Q: What surface of the target does the binder cover? The target is an acyl-CoA thioesterase from Alphaproteobacteria: MTALATSFETAFLHTQAVEEDDIDFMGHVNNLVYLRWAGEMAERHWQAVASDDLQAAGLWVVLRHEIDYLRELKRGEEVELRTWVDPVKGVRCPRHVDIRKAGADKPSARVLTTWTFIDAETHRPKRLPPEMKALFGM

The starting binder is a nanobody: QVQLQESGGGLVQPGGSLRLSCAASGDVVKIKRMGWYRQSPGKQRELVATITSSGFIDHVYSVKGRFTISRENAKNAWYLQMNSLKPEDTGVYYCHAVVSRSSHSWGQGTQVTVSS

A: It covers an exposed strand edge and the helix beside it. The nanobody's CDR2 pairs its backbone with target Trp60 and Val62 and rests against Glu43, while CDR3 reaches target Glu19 and Asp22. Numbering is sequential along each chain, with no antibody scheme. All structures and binding outcomes here are computed rather than measured.

Q: What do K32A, S53G and F56H do together?

A: Binder Lys32 and Ser53 only graze target Glu43, while Phe56 fills a pocket of target Ala42, Glu43, Trp46, Trp60 and Trp115. Predicted affinity is far lower, and no reliable pose emerges. Histidine may be too polar for the pocket, though no substitution is isolated. The starting design remains the template.

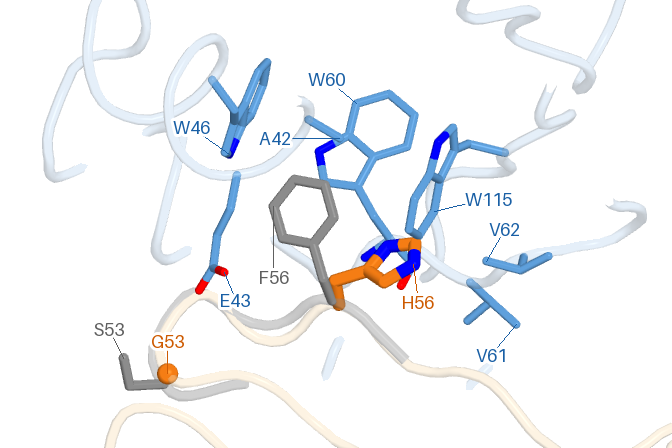
F56H and S53G are laid onto the earlier pose, with old side chains gray, new ones orange, and target residues, including Trp46, Trp60 and Trp115, blue. The close-ups each come from a single predicted structure, whose polar contacts are dashed; some don't hold up in repeat predictions, and the text doesn't count them.

Q: What about V98R?

A: Val98, in CDR3, has no lasting target contact. This design outperforms the template in silico and replaces it. Arg98 forms a salt bridge with target Asp21, probably outweighing repulsion from target Arg36. Binder Arg33 also settles against Arg36, and binder Arg101 gains contacts with target Gln16 and Ala17.

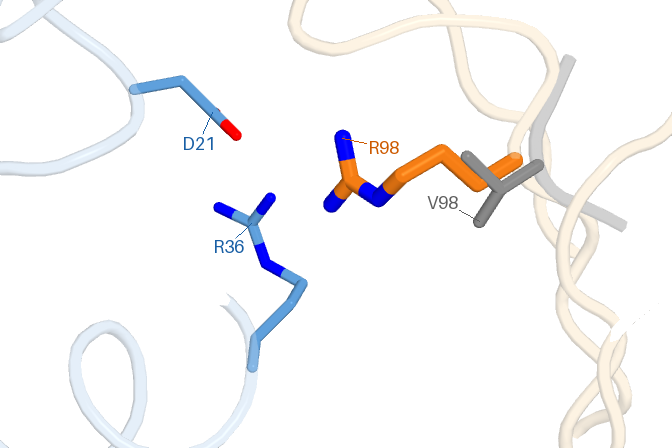
V98R is shown with target Asp21 and Arg36.

Q: And G55V?

A: Gly55, in CDR2, makes a backbone hydrogen bond with target Trp60. Predicted affinity is much lower, with no dependable pose. The loop may need glycine's small size or flexibility to meet the strand.

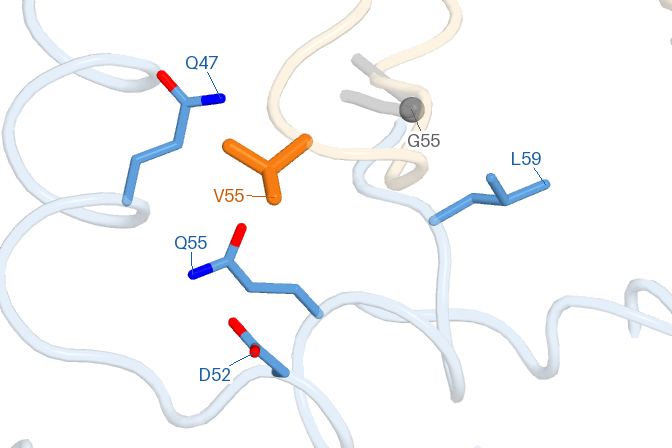
G55V is laid onto the earlier pose near target Gln47, Gln55 and Leu59.

Q: How do V28I, R33L and R98V fare?

A: In CDR1, Val28 has no stable partner and Arg33 touches target Arg36; Arg98 pairs with target Asp21. The design underperforms heavily in silico. None of the new residues holds a contact, and binder Arg101 loses target Gln16 and Ala17. Undoing V98R likely contributes.

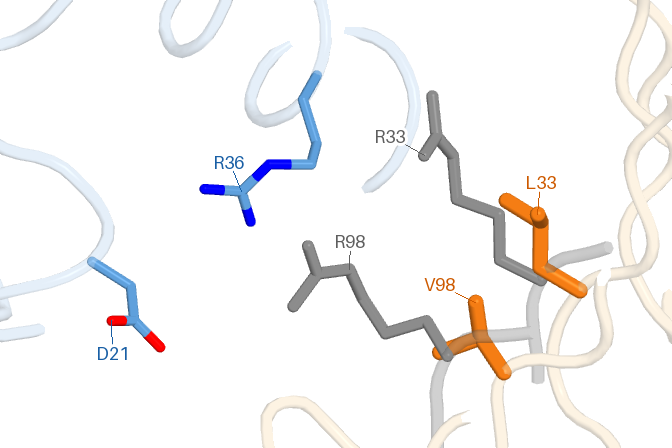
R98V and R33L appear with target Asp21 and Arg36.

Q: What does R33F do alone?

A: Arg33 lies against target Arg36. With phenylalanine, predicted affinity is lower. The ring finds no steady partner in this template, so the lost contact may go uncompensated.

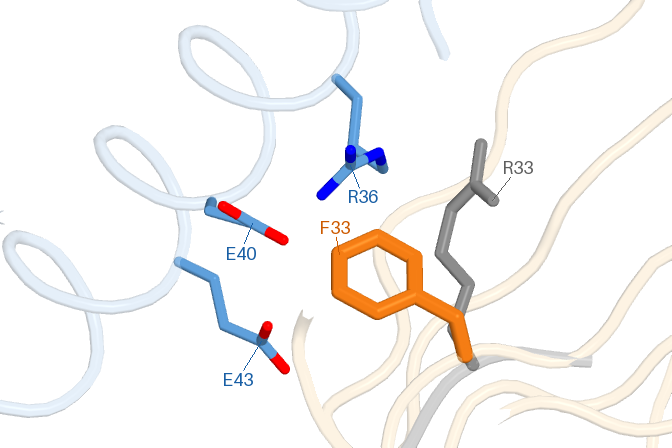
R33F is shown with target Arg36, Glu40 and Glu43.

Q: And I57L?

A: Ile57, in CDR2, rests on target Leu59 and Val61 and pairs its backbone with Trp60 and Val62. This design falls far below the template in predicted affinity. The pose shifts, bringing the binder framework onto target His123 and breaking hydrogen bonds to target Val62 and His65. In this setting, leucine's different branching seems to disturb the strand pairing.

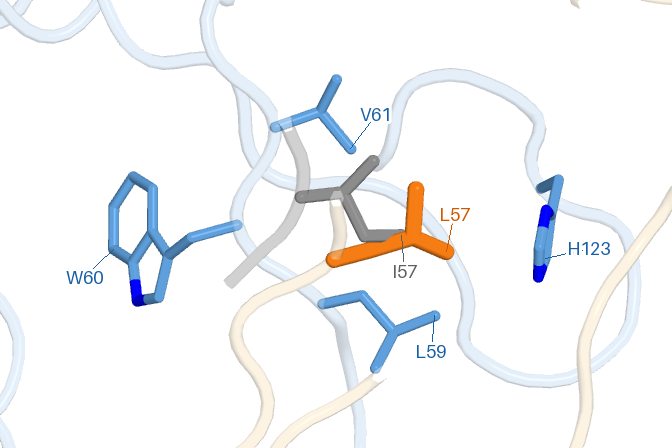
I57L appears with target Leu59, Trp60, Val61 and His123.

Q: What happens with S53A and F56M?

A: Ser53 brushes target Glu43, and Phe56 occupies the tryptophan-lined pocket. The pair underperforms in silico. Both new residues keep the same neighbors, so the contacts do not explain the decline.

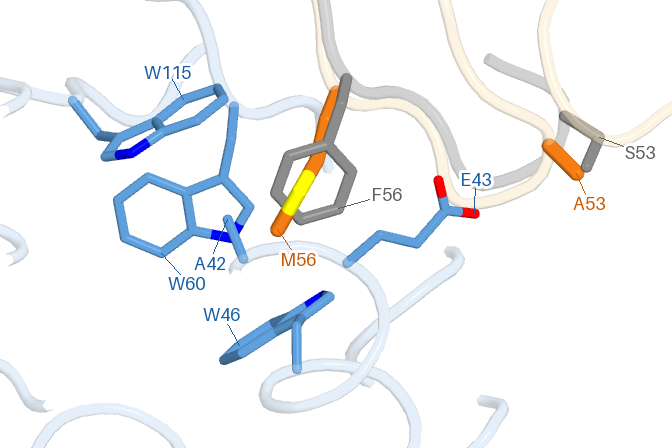
F56M and S53A are shown with target Glu43, Trp46, Trp60 and Trp115.

Q: What about S54G with R101N?

A: Ser54, in CDR2, hydrogen-bonds to target Glu43 and touches Gln47. Arg101, in CDR3, contacts target Gln16 and Ala17 and forms salt bridges with Glu19 and Asp22. Predicted affinity is higher, making this the template. Gly54 bonds to Glu43 through its backbone. Asn101 gives up the salt bridges but keeps the bond to the Ala17 backbone and adds one to target Arg36. A neutral amide may suit these mixed charges, and glycine may ease crowding at the helix.

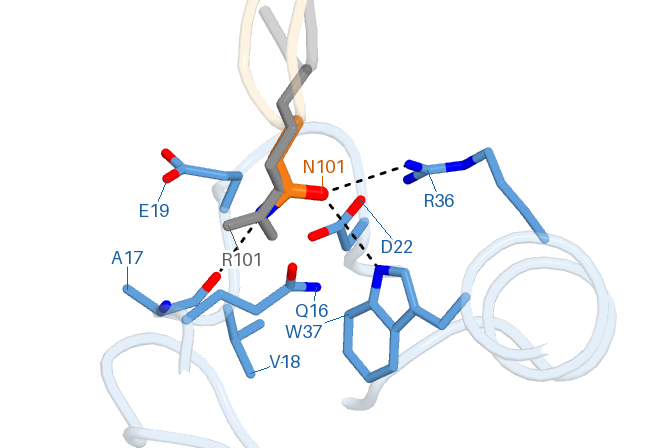
R101N is shown with target Gln16, Ala17, Glu19, Asp22 and Arg36.

Q: How do R33F, F56L and I57L fare together?

A: Arg33 touches the similarly charged target Arg36, Phe56 sits in the pocket, and Ile57 lies along the target strand. The combination outperforms the template in silico, and all three are carried forward. Phe33 now rests on target Glu40 and Glu43, Leu56 keeps the pocket contacts, and Leu57 preserves the strand pairing. Binder Gly54 gains a hydrogen bond to target Trp46, and Arg98 a salt bridge to target Glu40, while Asn101 trades target Arg36 for Gln16. Since R33F and I57L each underperformed alone, their fit probably depends on neighbors such as Gly54 or Leu56.

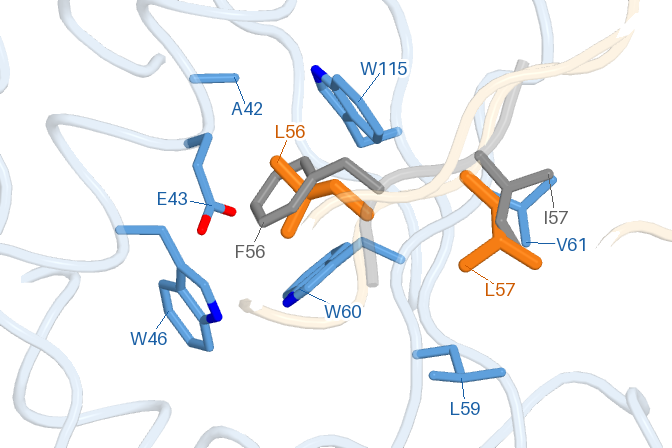
F56L and I57L appear with target Trp46, Leu59, Trp60, Val61 and Trp115.

Q: What do G54S and L56I do?

A: The Gly54 backbone bonds to target Glu43 and Trp46, and Leu56 fills the pocket. Predicted affinity is far lower. Ser54 touches target Gln47 and Gln55 but loses the Trp46 bond, and Ile56 loses target Trp60. Either could unseat CDR2.

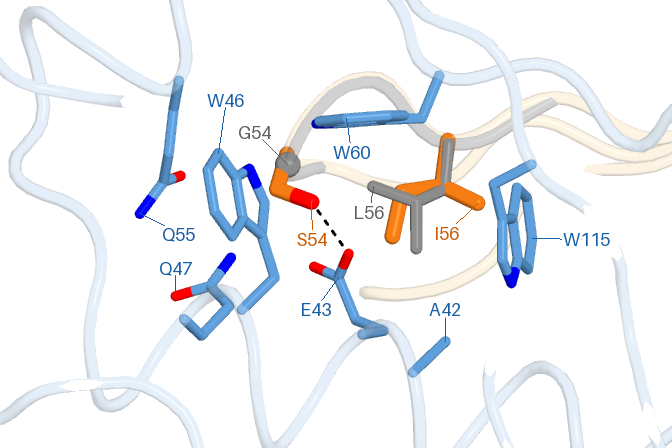
L56I and G54S are shown with target Glu43, Trp46, Gln47 and Trp60.

Q: And N101L?

A: Asn101 hydrogen-bonds to target Gln16, Glu19 and the Ala17 backbone. The design underperforms by a wide margin in silico and has no trustworthy pose. Leucine's side chain cannot form hydrogen bonds, which likely matters on this polar patch.

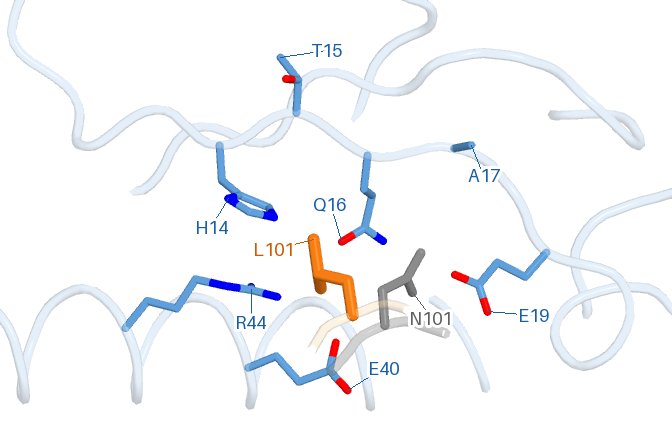
N101L appears with target Gln16, Ala17 and Glu19.

Q: What about K32R, F33H and L57M?

A: Lys32 grazes target Glu43, Phe33 covers target Glu40 and Glu43, and Leu57 meets target Leu59 and Val61. Predicted affinity is much lower. Arg32 approaches positively charged target Arg44, His33 moves to target Arg36, and Met57 also reaches target Ile118. CDR2 loses its Trp46 contacts and Gly55's bond to Trp60. Repulsion and a loosened loop may both contribute.

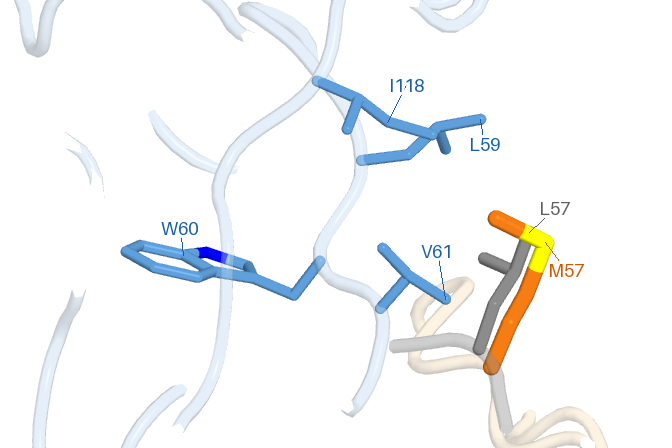
L57M is shown with target Leu59, Trp60, Val61 and Ile118.

Q: What does G54S do alone?

A: Gly54 bonds through its backbone to target Glu43 and Trp46. Serine underperforms sharply in silico. It still bonds to Glu43 and touches target Gln47 and Gln55, but loses Trp46, while binder Asn101 releases target Gln16 and Glu19. Even a small side chain seems to hinder a close fit here.

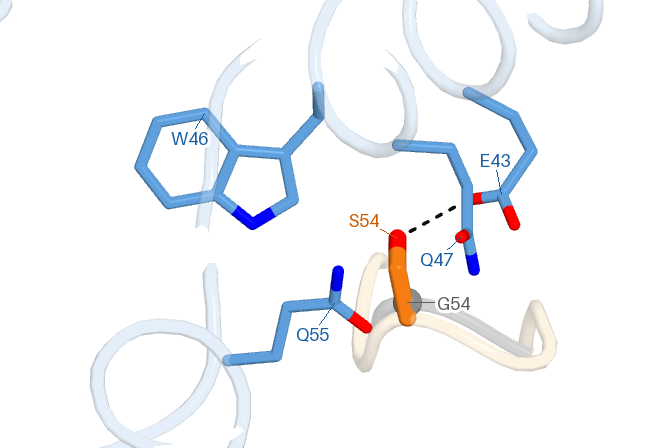
G54S appears with target Glu43, Trp46, Gln47 and Gln55.

Q: How about G55K, L57F and N101D?

A: Gly55 and Leu57 pair with the target strand, and Asn101 bonds to target Gln16, Ala17 and Glu19. Predicted affinity is far lower, and the pose is uncertain. Added bulk may obstruct the pairing, and aspartate may repel Glu19, but the effects cannot be separated.

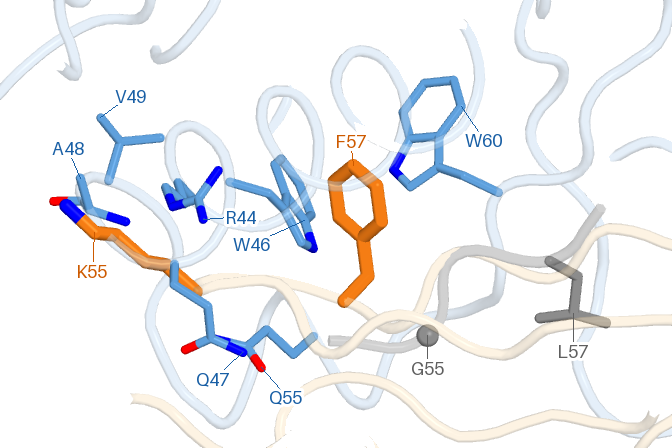
L57F and G55K are laid onto the earlier pose near target Trp46, Gln55 and Trp60.

Q: And F33H, G55T and N101M?

A: Phe33 lies on target Glu40 and Glu43, Gly55 bonds to target Trp60, and Asn101 holds the polar patch. This design greatly underperforms in silico, with no reliable pose. Single substitutions at 55 and 101 behaved similarly, so either could be responsible.

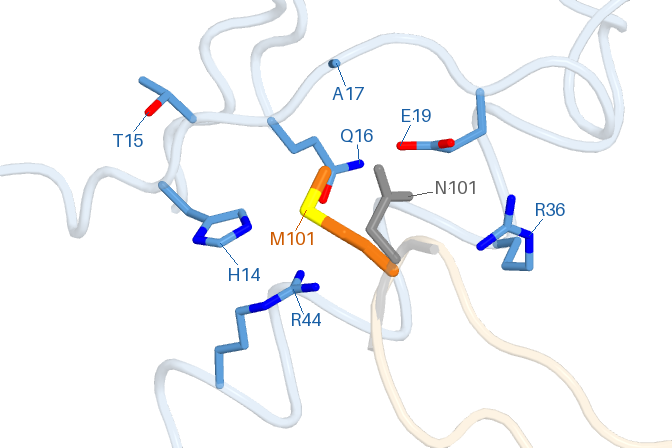
N101M is laid onto the earlier pose near target Gln16, Ala17 and Glu19.

Q: What does L56I do alone?

A: Leu56 contacts target Ala42, Glu43, Trp46, Trp60 and Trp115. With isoleucine, predicted affinity is much lower. It touches the same residues, so contacts do not explain this; branching nearer the backbone may fit less well.

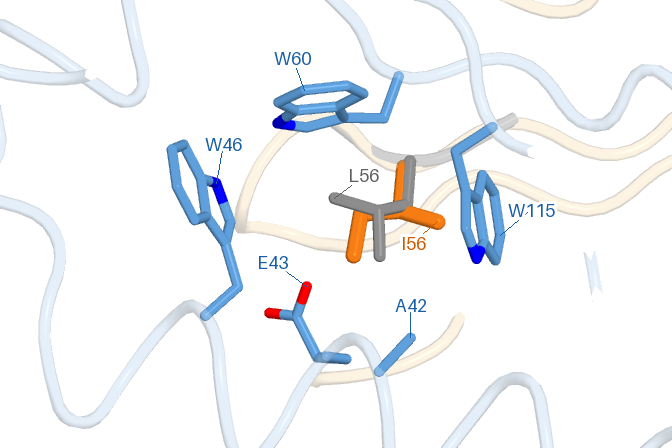
L56I is shown with target Ala42, Glu43, Trp46, Trp60 and Trp115.

Q: Which design is best overall?

A: The template carrying R33F, S54G, F56L, I57L, V98R and R101N has a confidently modelled interface and far higher predicted affinity than the start: QVQLQESGGGLVQPGGSLRLSCAASGDVVKIKFMGWYRQSPGKQRELVATITSGGLLDHVYSVKGRFTISRENAKNAWYLQMNSLKPEDTGVYYCHARVSNSSHSWGQGTQVTVSS

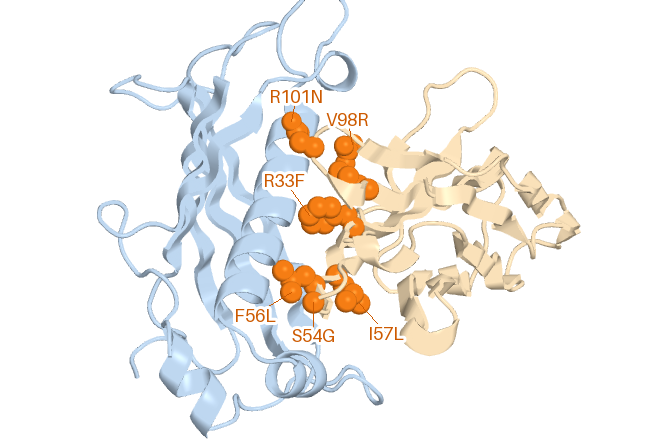
The final complex shows the target in pale blue and the binder in pale orange, with side chains that differ from the start as orange spheres.

Q: What does this target want from a binder?

A: The predictions favor a CDR2 that pairs with the target strand at Trp60 and Val62 and hugs the helix at Glu43 and Trp46, with glycines at binder positions 54 and 55. Binder Leu56 in the pocket, Leu57 on the strand and Phe33 on the helix are favored as a set. In CDR3, they favor arginine at 98, near acidic target residues, and a hydrogen-bonding residue such as asparagine at 101. They disfavor side chains at 54 or 55, isoleucine at 56 and a hydrophobic residue at 101.